Interviewer: What is the target?

Designer: Bacterial glycerol-3-phosphate cytidylyltransferase, an enzyme that makes CDP-glycerol. Our partner for it is a helical minibinder of 64 residues.

Interviewer: The target sequence is MKKVITYGTFDLLHPGHIHLLRRARALGDYLIVGVSTDDFNHKKNKNAFHNYADRRTIVEAIRYVDQVIPETSWEQKPDDILTYDIDIFVMGDDWRGQFDDLKTYCDVVYLPRTTGISTSKIKKSHLF

The starting binder is GVSEEEYEEKFAELYELLREKGLDDKKKAKALVNAMVDFIEKYGDNPTEEELEDLKKEFEKKLQ

In silico complex, binder last:
């Protein structure tokens, strides 16, 4: 079983989110999504429109998503990779290179988010 | 098809309905969320205004 993980706030659900999650799920057999807590978003200088509980429930309902975990810090990613036996770490292509230190732990893949949706709109919609 | 901005605005509207009225039952939440997913897979980035309004009607029916 190939396990894939990705992270984000997922504050507003739109086509770019769905395309990213579909592509991430297609890389393996099980997709875990780390959803940013309200406290972690605050530490990132980011205000989500909707609270963590609602965002978690909605992301967990998406058919491509097998499991949701909280994202509480920048530092948790190596621990999550080891704890959940992650094979592939995925982020959107606008983050290319920024998570390459995780290559020690698993495969790191950057995916284009859109065909027809601008990268700047996706960055505005949810920050890592 | 509608503009990218109109598409995003419609989905934000549906997201608010989901959050306000659709999360009190797990099966309802899954049905509503995956109606949005099915729509994206069927029409991609280029739905018409009428197609988006049909999704909204389906959404409201499922909320009842």
């Amino acid at each position: 079983m190939k396990k894939v993980i990705t992270y984000g706030t997922f504050d507003l659900l739109h086509p770019g989110h769905i395309h990213l999650l579909r592509r991430a799920r297609a890389l393996g057999d099980y997709l875990i999504v780390g959803v940013s807590t309200d406290d972690f978003n605050h530490k990132k200088n980011k205000n989500a429109f909707h609270n963590y509980a609602d965002r978690r429930t909605i992301v967990e309902a998406i058919r491509y998503v097998d499991q949701v975990i909280p994202e509480t810090s920048w530092e948790q990613k190596p621990d999550d990779i080891l704890t959940y036996d992650i094979d592939i770490f995925v982020m959107g292509d606008d983050w290319r290179g920024q998570f390459d230190d995780l290559k020690t732990y698993c495969d790191v893949v950057y995916l284009p988010r859109t065909t027809g949706i601008s990268t700047s709109k996706i960055k505005k919609s949810h920050l890592f | 098809g509608v503009s990218e901005e109109e598409y995003e605005e419609k989905f934000a509207e549906l997201y608010e309905l989901l959050r306000e009225k659709g999360l009190d039952d797990k099966k309802k939440a899954k049905a509503l969320v995956n109606a949005m997913v099915d729509f994206i897979e069927k029409y991609g980035d280029n739905p018409t205004e009428e197609e988006l309004e049909d999704l909204k009607k389906e959404f409201e029916k499922k909320l009842q």

Where do they meet?

Designer: The binder's first two helices cover the target's loop around Leu12, Leu13 and His14, the helix beginning at Pro15, and a stretch from Phe49 to Tyr64. All structures and binding effects here are computed, with no experimental measurement behind them.

Interviewer: Each round alters the parent sequence, the best binder so far. What comes of methionine in place of Tyr7 and phenylalanine in place of Val33?

Designer: A large predicted loss. Tyr7, in the first helix, rests on the target's Pro15, while Val33, in the second, nestles against its Ile58, Ala61 and Ile62. The variant has no reliable placement. The ring may crowd that patch, but either replacement could be responsible.

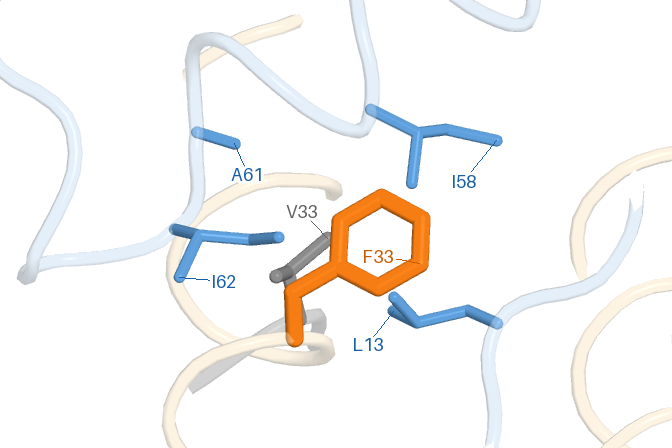
Phenylalanine in place of Val33, overlaid on the earlier pose near target Ile58, Ala61 and Ile62, with the old side chain gray, the new orange and the target blue. In every panel, a dashed line is a polar contact in that particular model; the text follows the consensus of the predictions, so the two can differ.

Interviewer: And tyrosine in place of Val33, alone?

Designer: Computed binding goes down sharply, again without a dependable pose. This isolates the position and suggests that the hydrophobic space valine fills is too tight for an aromatic ring.

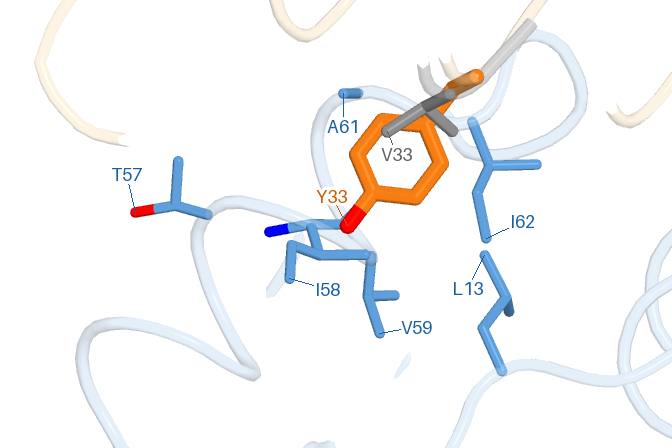
Tyrosine in place of Val33, overlaid on the earlier pose near target Leu13, Ile58, Ala61 and Ile62.

Interviewer: What about tyrosine in place of Phe11, tyrosine in place of Asn34 and isoleucine in place of Val37?

Designer: The calculation strongly disfavors them. In the parent, Phe11 only grazes the target, Asn34 hydrogen-bonds to the backbone of target Ala61 and Arg63, and Val37 lies against Ile18, Arg63 and Tyr64. Every replacement adds bulk, but with the variant's position uncertain, I can't single one out.

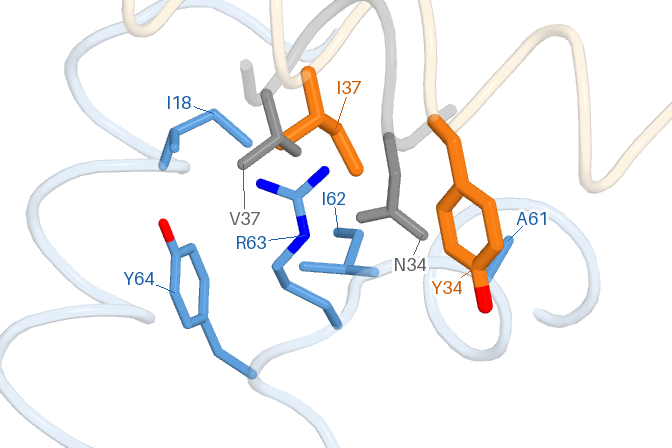
Isoleucine in place of Val37 and tyrosine in place of Asn34, near target Ile18, Ala61, Arg63 and Tyr64.

Interviewer: Suppose we put aspartate in place of Asn34 and proline in place of Val37?

Designer: That is computed to be very unfavorable, and no convincing complex emerges. Aspartate lacks asparagine's hydrogen-bond donor, and proline tends to disrupt a helix. Either might unsettle the second helix's hold on the target.

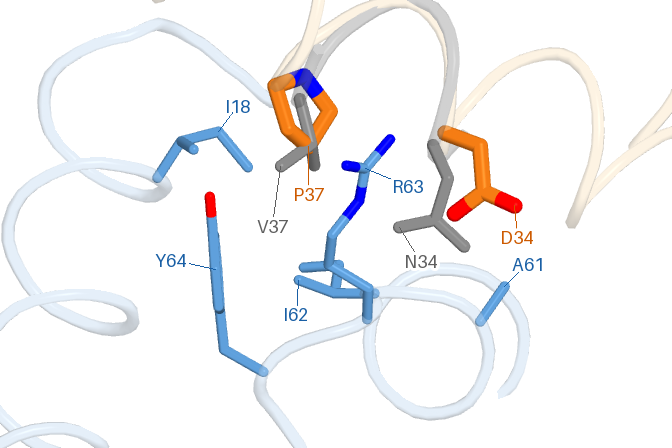
Proline in place of Val37 and aspartate in place of Asn34, near target Ile18, Ala61, Arg63 and Tyr64.

Interviewer: How does tryptophan in place of Asp45, in a binder loop, fare?

Designer: Computed binding goes up, and this becomes the parent sequence. Aspartate hardly reaches the target, whereas tryptophan lies against its His14 and Pro15, probably a good surface for a broad ring. The binder shifts, bringing Val37 onto target Ile62, Ile40 onto Leu13 and Glu41 onto Ile18, although Glu16 loses its hydrogen bond to His50.

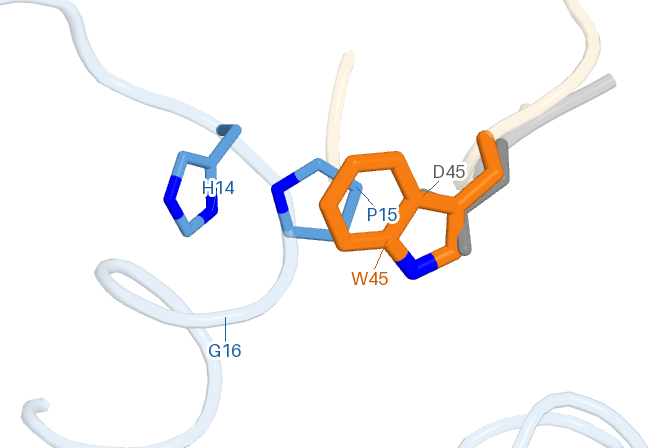
Tryptophan in place of Asp45 by target His14, Pro15 and Gly16, with the old binder overlaid on the new pose.

Interviewer: Next come lysine in place of Leu23, serine in place of Asn34 and aspartate in place of Glu41.

Designer: Together they give a predicted loss. Leu23, in a loop, covers target Asp54, Thr57 and Ile58, while lysine only brushes Asp54. Serine loses Asn34's backbone hydrogen bonds. Asp41 keeps a salt bridge to target Arg22 and adds another to Arg63, but leaves Ile18. The pose moves too, and the lost contacts seem to outweigh the new ones.

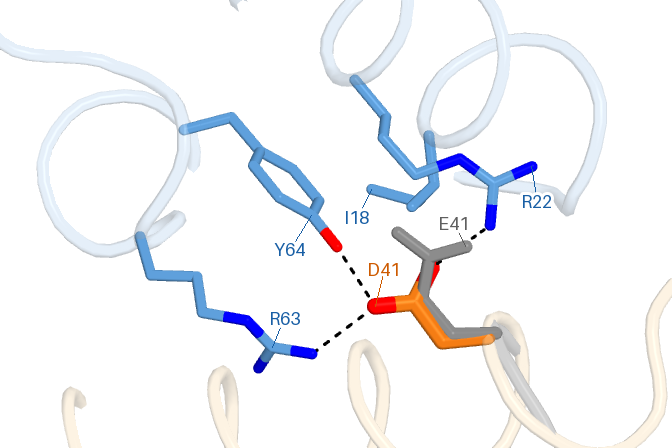
Aspartate in place of Glu41 by target Ile18, Arg22, Arg63 and Tyr64, with the old binder overlaid on the new pose.

Interviewer: What does leucine in place of Ile40 do?

Designer: Computed binding is essentially unchanged, so the parent stays. Despite a shift in pose, both side chains touch target Leu13, His14, Pro15 and Ile18. This second-helix position apparently accepts either branching pattern.

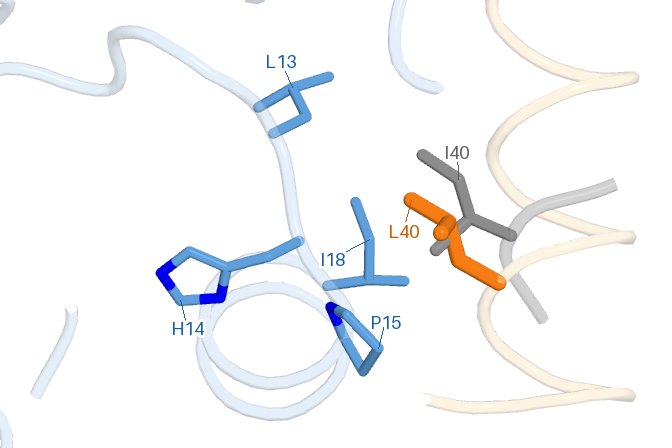
Leucine in place of Ile40, by target Leu13, His14, Pro15 and Ile18.

Interviewer: And tyrosine in place of Leu23?

Designer: The calculation is indifferent, and leucine remains. Tyrosine hydrogen-bonds to target Asp54 and still meets Thr57, but as the binder moves, both this position and Leu18 lose touch with target Ile58. It looks like an even trade of packing for polar contact.

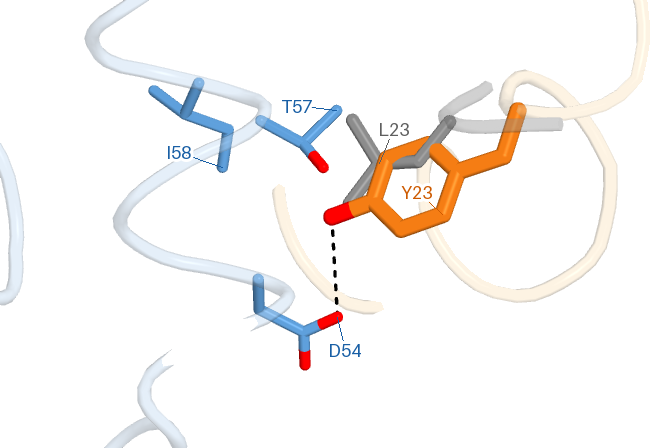
Tyrosine in place of Leu23, by target Asp54, Thr57 and Ile58.

Interviewer: What follows from tryptophan in place of Asn34, tyrosine in place of Glu41 and tryptophan in place of Gly44?

Designer: A steep predicted loss, with no trustworthy pose. The replacements remove Asn34's hydrogen-bonding amide and the charge that pairs Glu41 with target Arg22, and put a large ring at a loop glycine that skims Pro15. Crowding and lost polar contacts are both plausible causes.

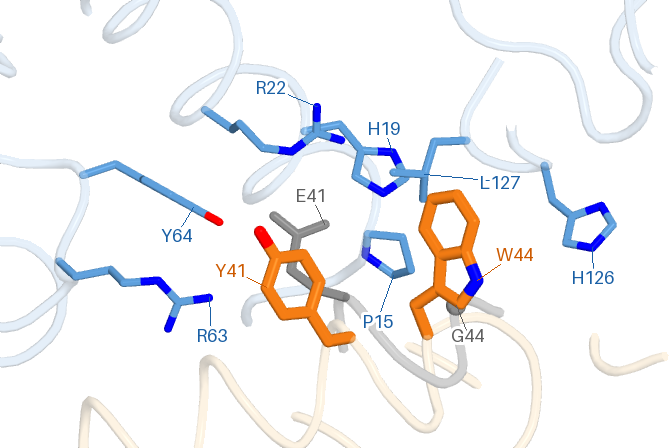
Tyrosine in place of Glu41 and tryptophan in place of Gly44, overlaid on the earlier pose near target Pro15, Arg22, Arg63 and Tyr64.

Interviewer: Consider alanine in place of Leu18, leucine in place of Arg19 and aspartate in place of Leu23.

Designer: That set is heavily disfavored by the calculation. Leu19 gives up arginine's salt bridge to target Asp54, though it spreads over Asp54, Thr57 and Ile58. Ala18 scarcely reaches Ile58, and Asp23 makes no lasting contact, perhaps repelled by Asp54. Their separate effects can't be told apart here.

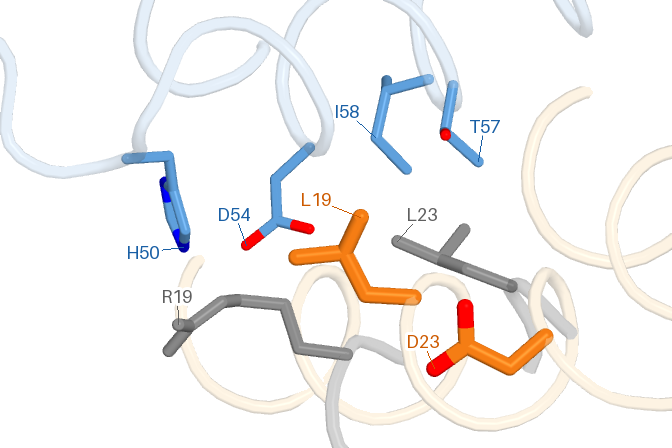
Leucine in place of Arg19 and aspartate in place of Leu23, near target His50, Asp54, Thr57 and Ile58.

Interviewer: How about glutamate in place of Tyr15, leucine in place of Arg19 and valine in place of Ala29?

Designer: This is computed to be favorable, and all three enter the parent sequence. Glu15, in the first helix, keeps tyrosine's hydrogen bond to the backbone of target Leu13, adds one to His50 and touches Ile58. Leu19 covers His50, Asp54, Thr57 and Ile58, largely the surface that Leu23 now leaves. Val29 stays marginal. The binder's Phe11 also settles on target Leu13, and its Ala12 on Leu12 and Phe49, so the smaller glutamate may let the helix sit closer.

Interviewer: Leucine at 19 appears in the previous round too.

Designer: Yes, so its companions matter. The salt bridge is dispensable in this combination, but no single replacement can take the credit.

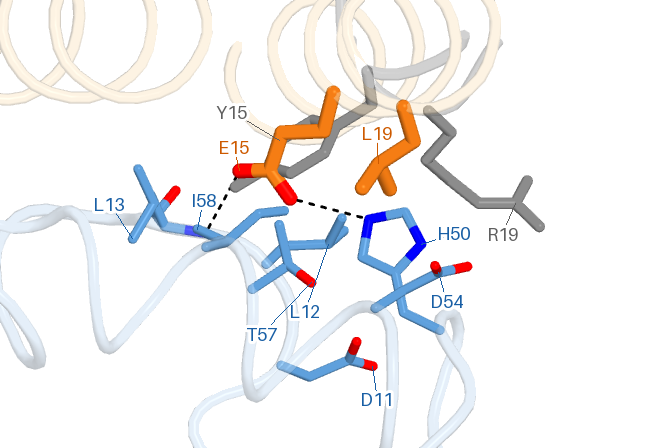
Glutamate in place of Tyr15 and leucine in place of Arg19, near target Leu13, His50, Asp54 and Ile58.

Interviewer: What happens with phenylalanine in place of Glu8 and methionine in place of Leu17?

Designer: There is a predicted gain, and both are carried forward. Glu8 barely meets target Leu12, whereas phenylalanine presses against Leu12 and His14. Binder Glu15 also gains packing on His50. Position 17 has no consistent contact either way, so the ring covering a nonpolar surface is the likelier explanation, though it isn't tested alone.

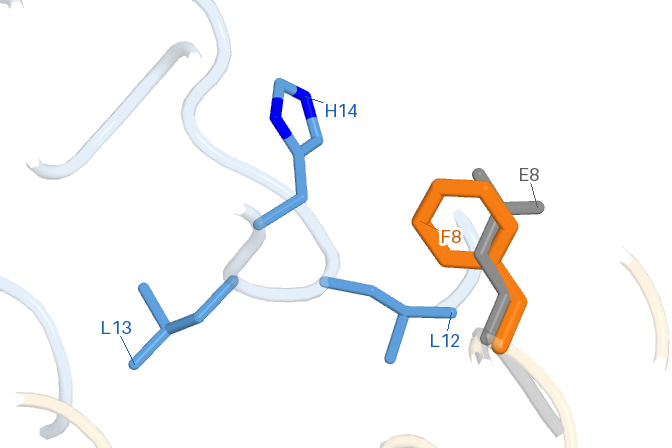
Phenylalanine in place of Glu8 by target Leu12, Leu13 and His14, with the old binder overlaid on the new pose.

Interviewer: And aspartate in place of Glu53, in the third helix?

Designer: Computed binding holds level, and the parent is kept. Neither side chain engages the target, and the charge is the same.

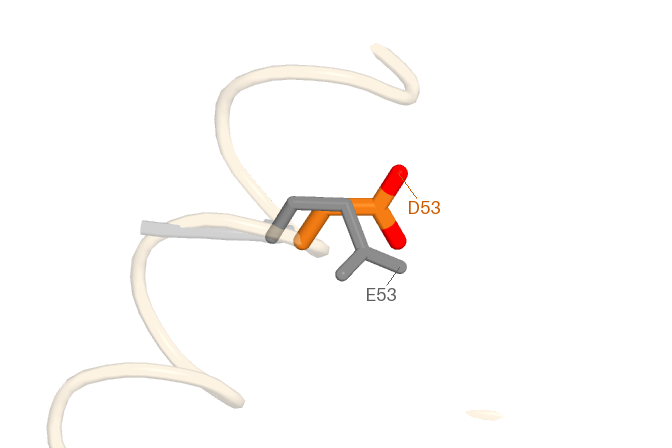
Aspartate in place of Glu53, with no target residue near enough to draw.

Interviewer: Now take lysine in place of Glu16, glutamate in place of Val33 and tyrosine in place of Asn34.

Designer: Computed binding falls a long way. Lys16 loses glutamate's contact with target Phe49. The binder is displaced: Glu33 leaves Ile58, Ala61 and Ile62 to hydrogen-bond with His50 and the backbone of Leu12 and Leu13, while Tyr34 bonds to the backbone of Ile58 instead of Ala61 and Arg63. Binder Phe8 and Ala12 come off target Leu12. The new hydrogen bonds apparently don't repay the disrupted fit.

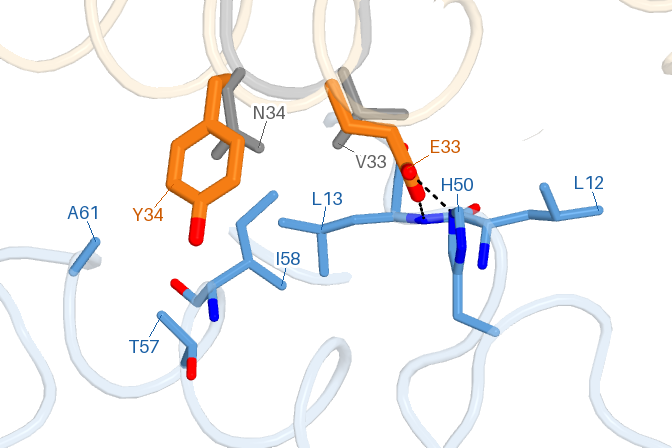
Glutamate in place of Val33 and tyrosine in place of Asn34 near target Leu13, His50, Ile58 and Ala61, with the old binder overlaid on the new pose.

Interviewer: What if we put tyrosine in place of Glu15 and aspartate in place of Trp45, as at the start?

Designer: The predicted loss is large. Tyr15 packs against the target but lacks glutamate's hydrogen bonds to Leu13 and His50, and Asp45 gives up tryptophan's contacts with His14, Pro15 and Ile117. Binder Phe8, Phe11 and Ala12 also lose packing on target Leu12 and Leu13. This supports the pair of Glu15 and Trp45 without dividing the effect between them.

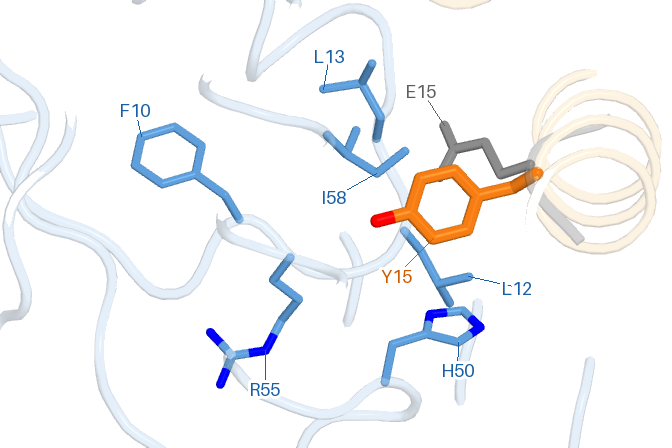
Tyrosine in place of Glu15 near target Leu12, Leu13, His50 and Ile58, with the old binder overlaid on the new pose.

Interviewer: And lysine in place of Glu5 with lysine in place of Ala12?

Designer: The calculation shows no real difference, so neither is kept. Position 5 stays clear of the target. Lys12 touches target Leu12 and Phe49 as alanine does, presumably through its hydrocarbon stem.

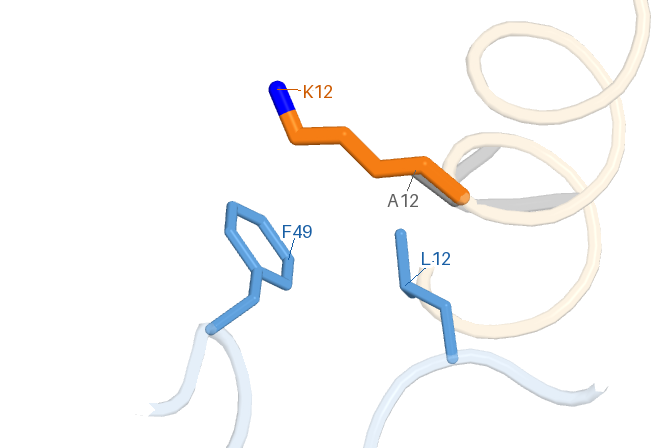
Lysine in place of Ala12, by target Leu12 and Phe49.

Interviewer: Which design comes out best overall?

Designer: The one carrying Phe8, Glu15, Met17, Leu19, Val29 and Trp45. It shows a large predicted gain over the start, with a confidently modelled interface.

Its sequence is GVSEEEYFEKFAELEEMLLEKGLDDKKKVKALVNAMVDFIEKYGWNPTEEELEDLKKEFEKKLQ

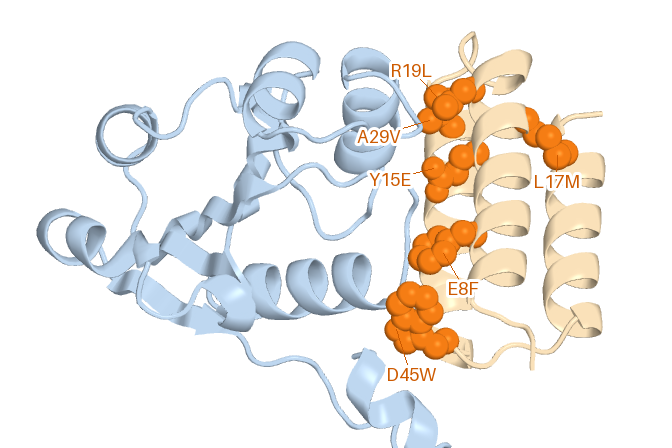
The whole final complex, with the target pale blue, the binder pale orange and side chains that differ from the start as orange spheres.

Interviewer: So what does this target want from a binder?

Designer: The predictions favor nonpolar cover over its Leu12 to Pro15 stretch: tryptophan at binder position 45, probably phenylalanine at 8, and isoleucine or leucine at 40. They favor Glu15 hydrogen-bonding to target Leu13 and His50, in company with Leu19 over Thr57 and Ile58.

On the second helix, the best design keeps compact valines at 33 and 37, Asn34 for the backbone of target Ala61 and Arg63, and acids at 38 and 41 for Arg63 and Arg22. The clearest thing to avoid is an aromatic ring at 33. Every variant replacing Asn34 or Val37 is also disfavored, as are those with a charge at 23 or 33, though always alongside other replacements. Positions 5, 12 and 53 appear more forgiving.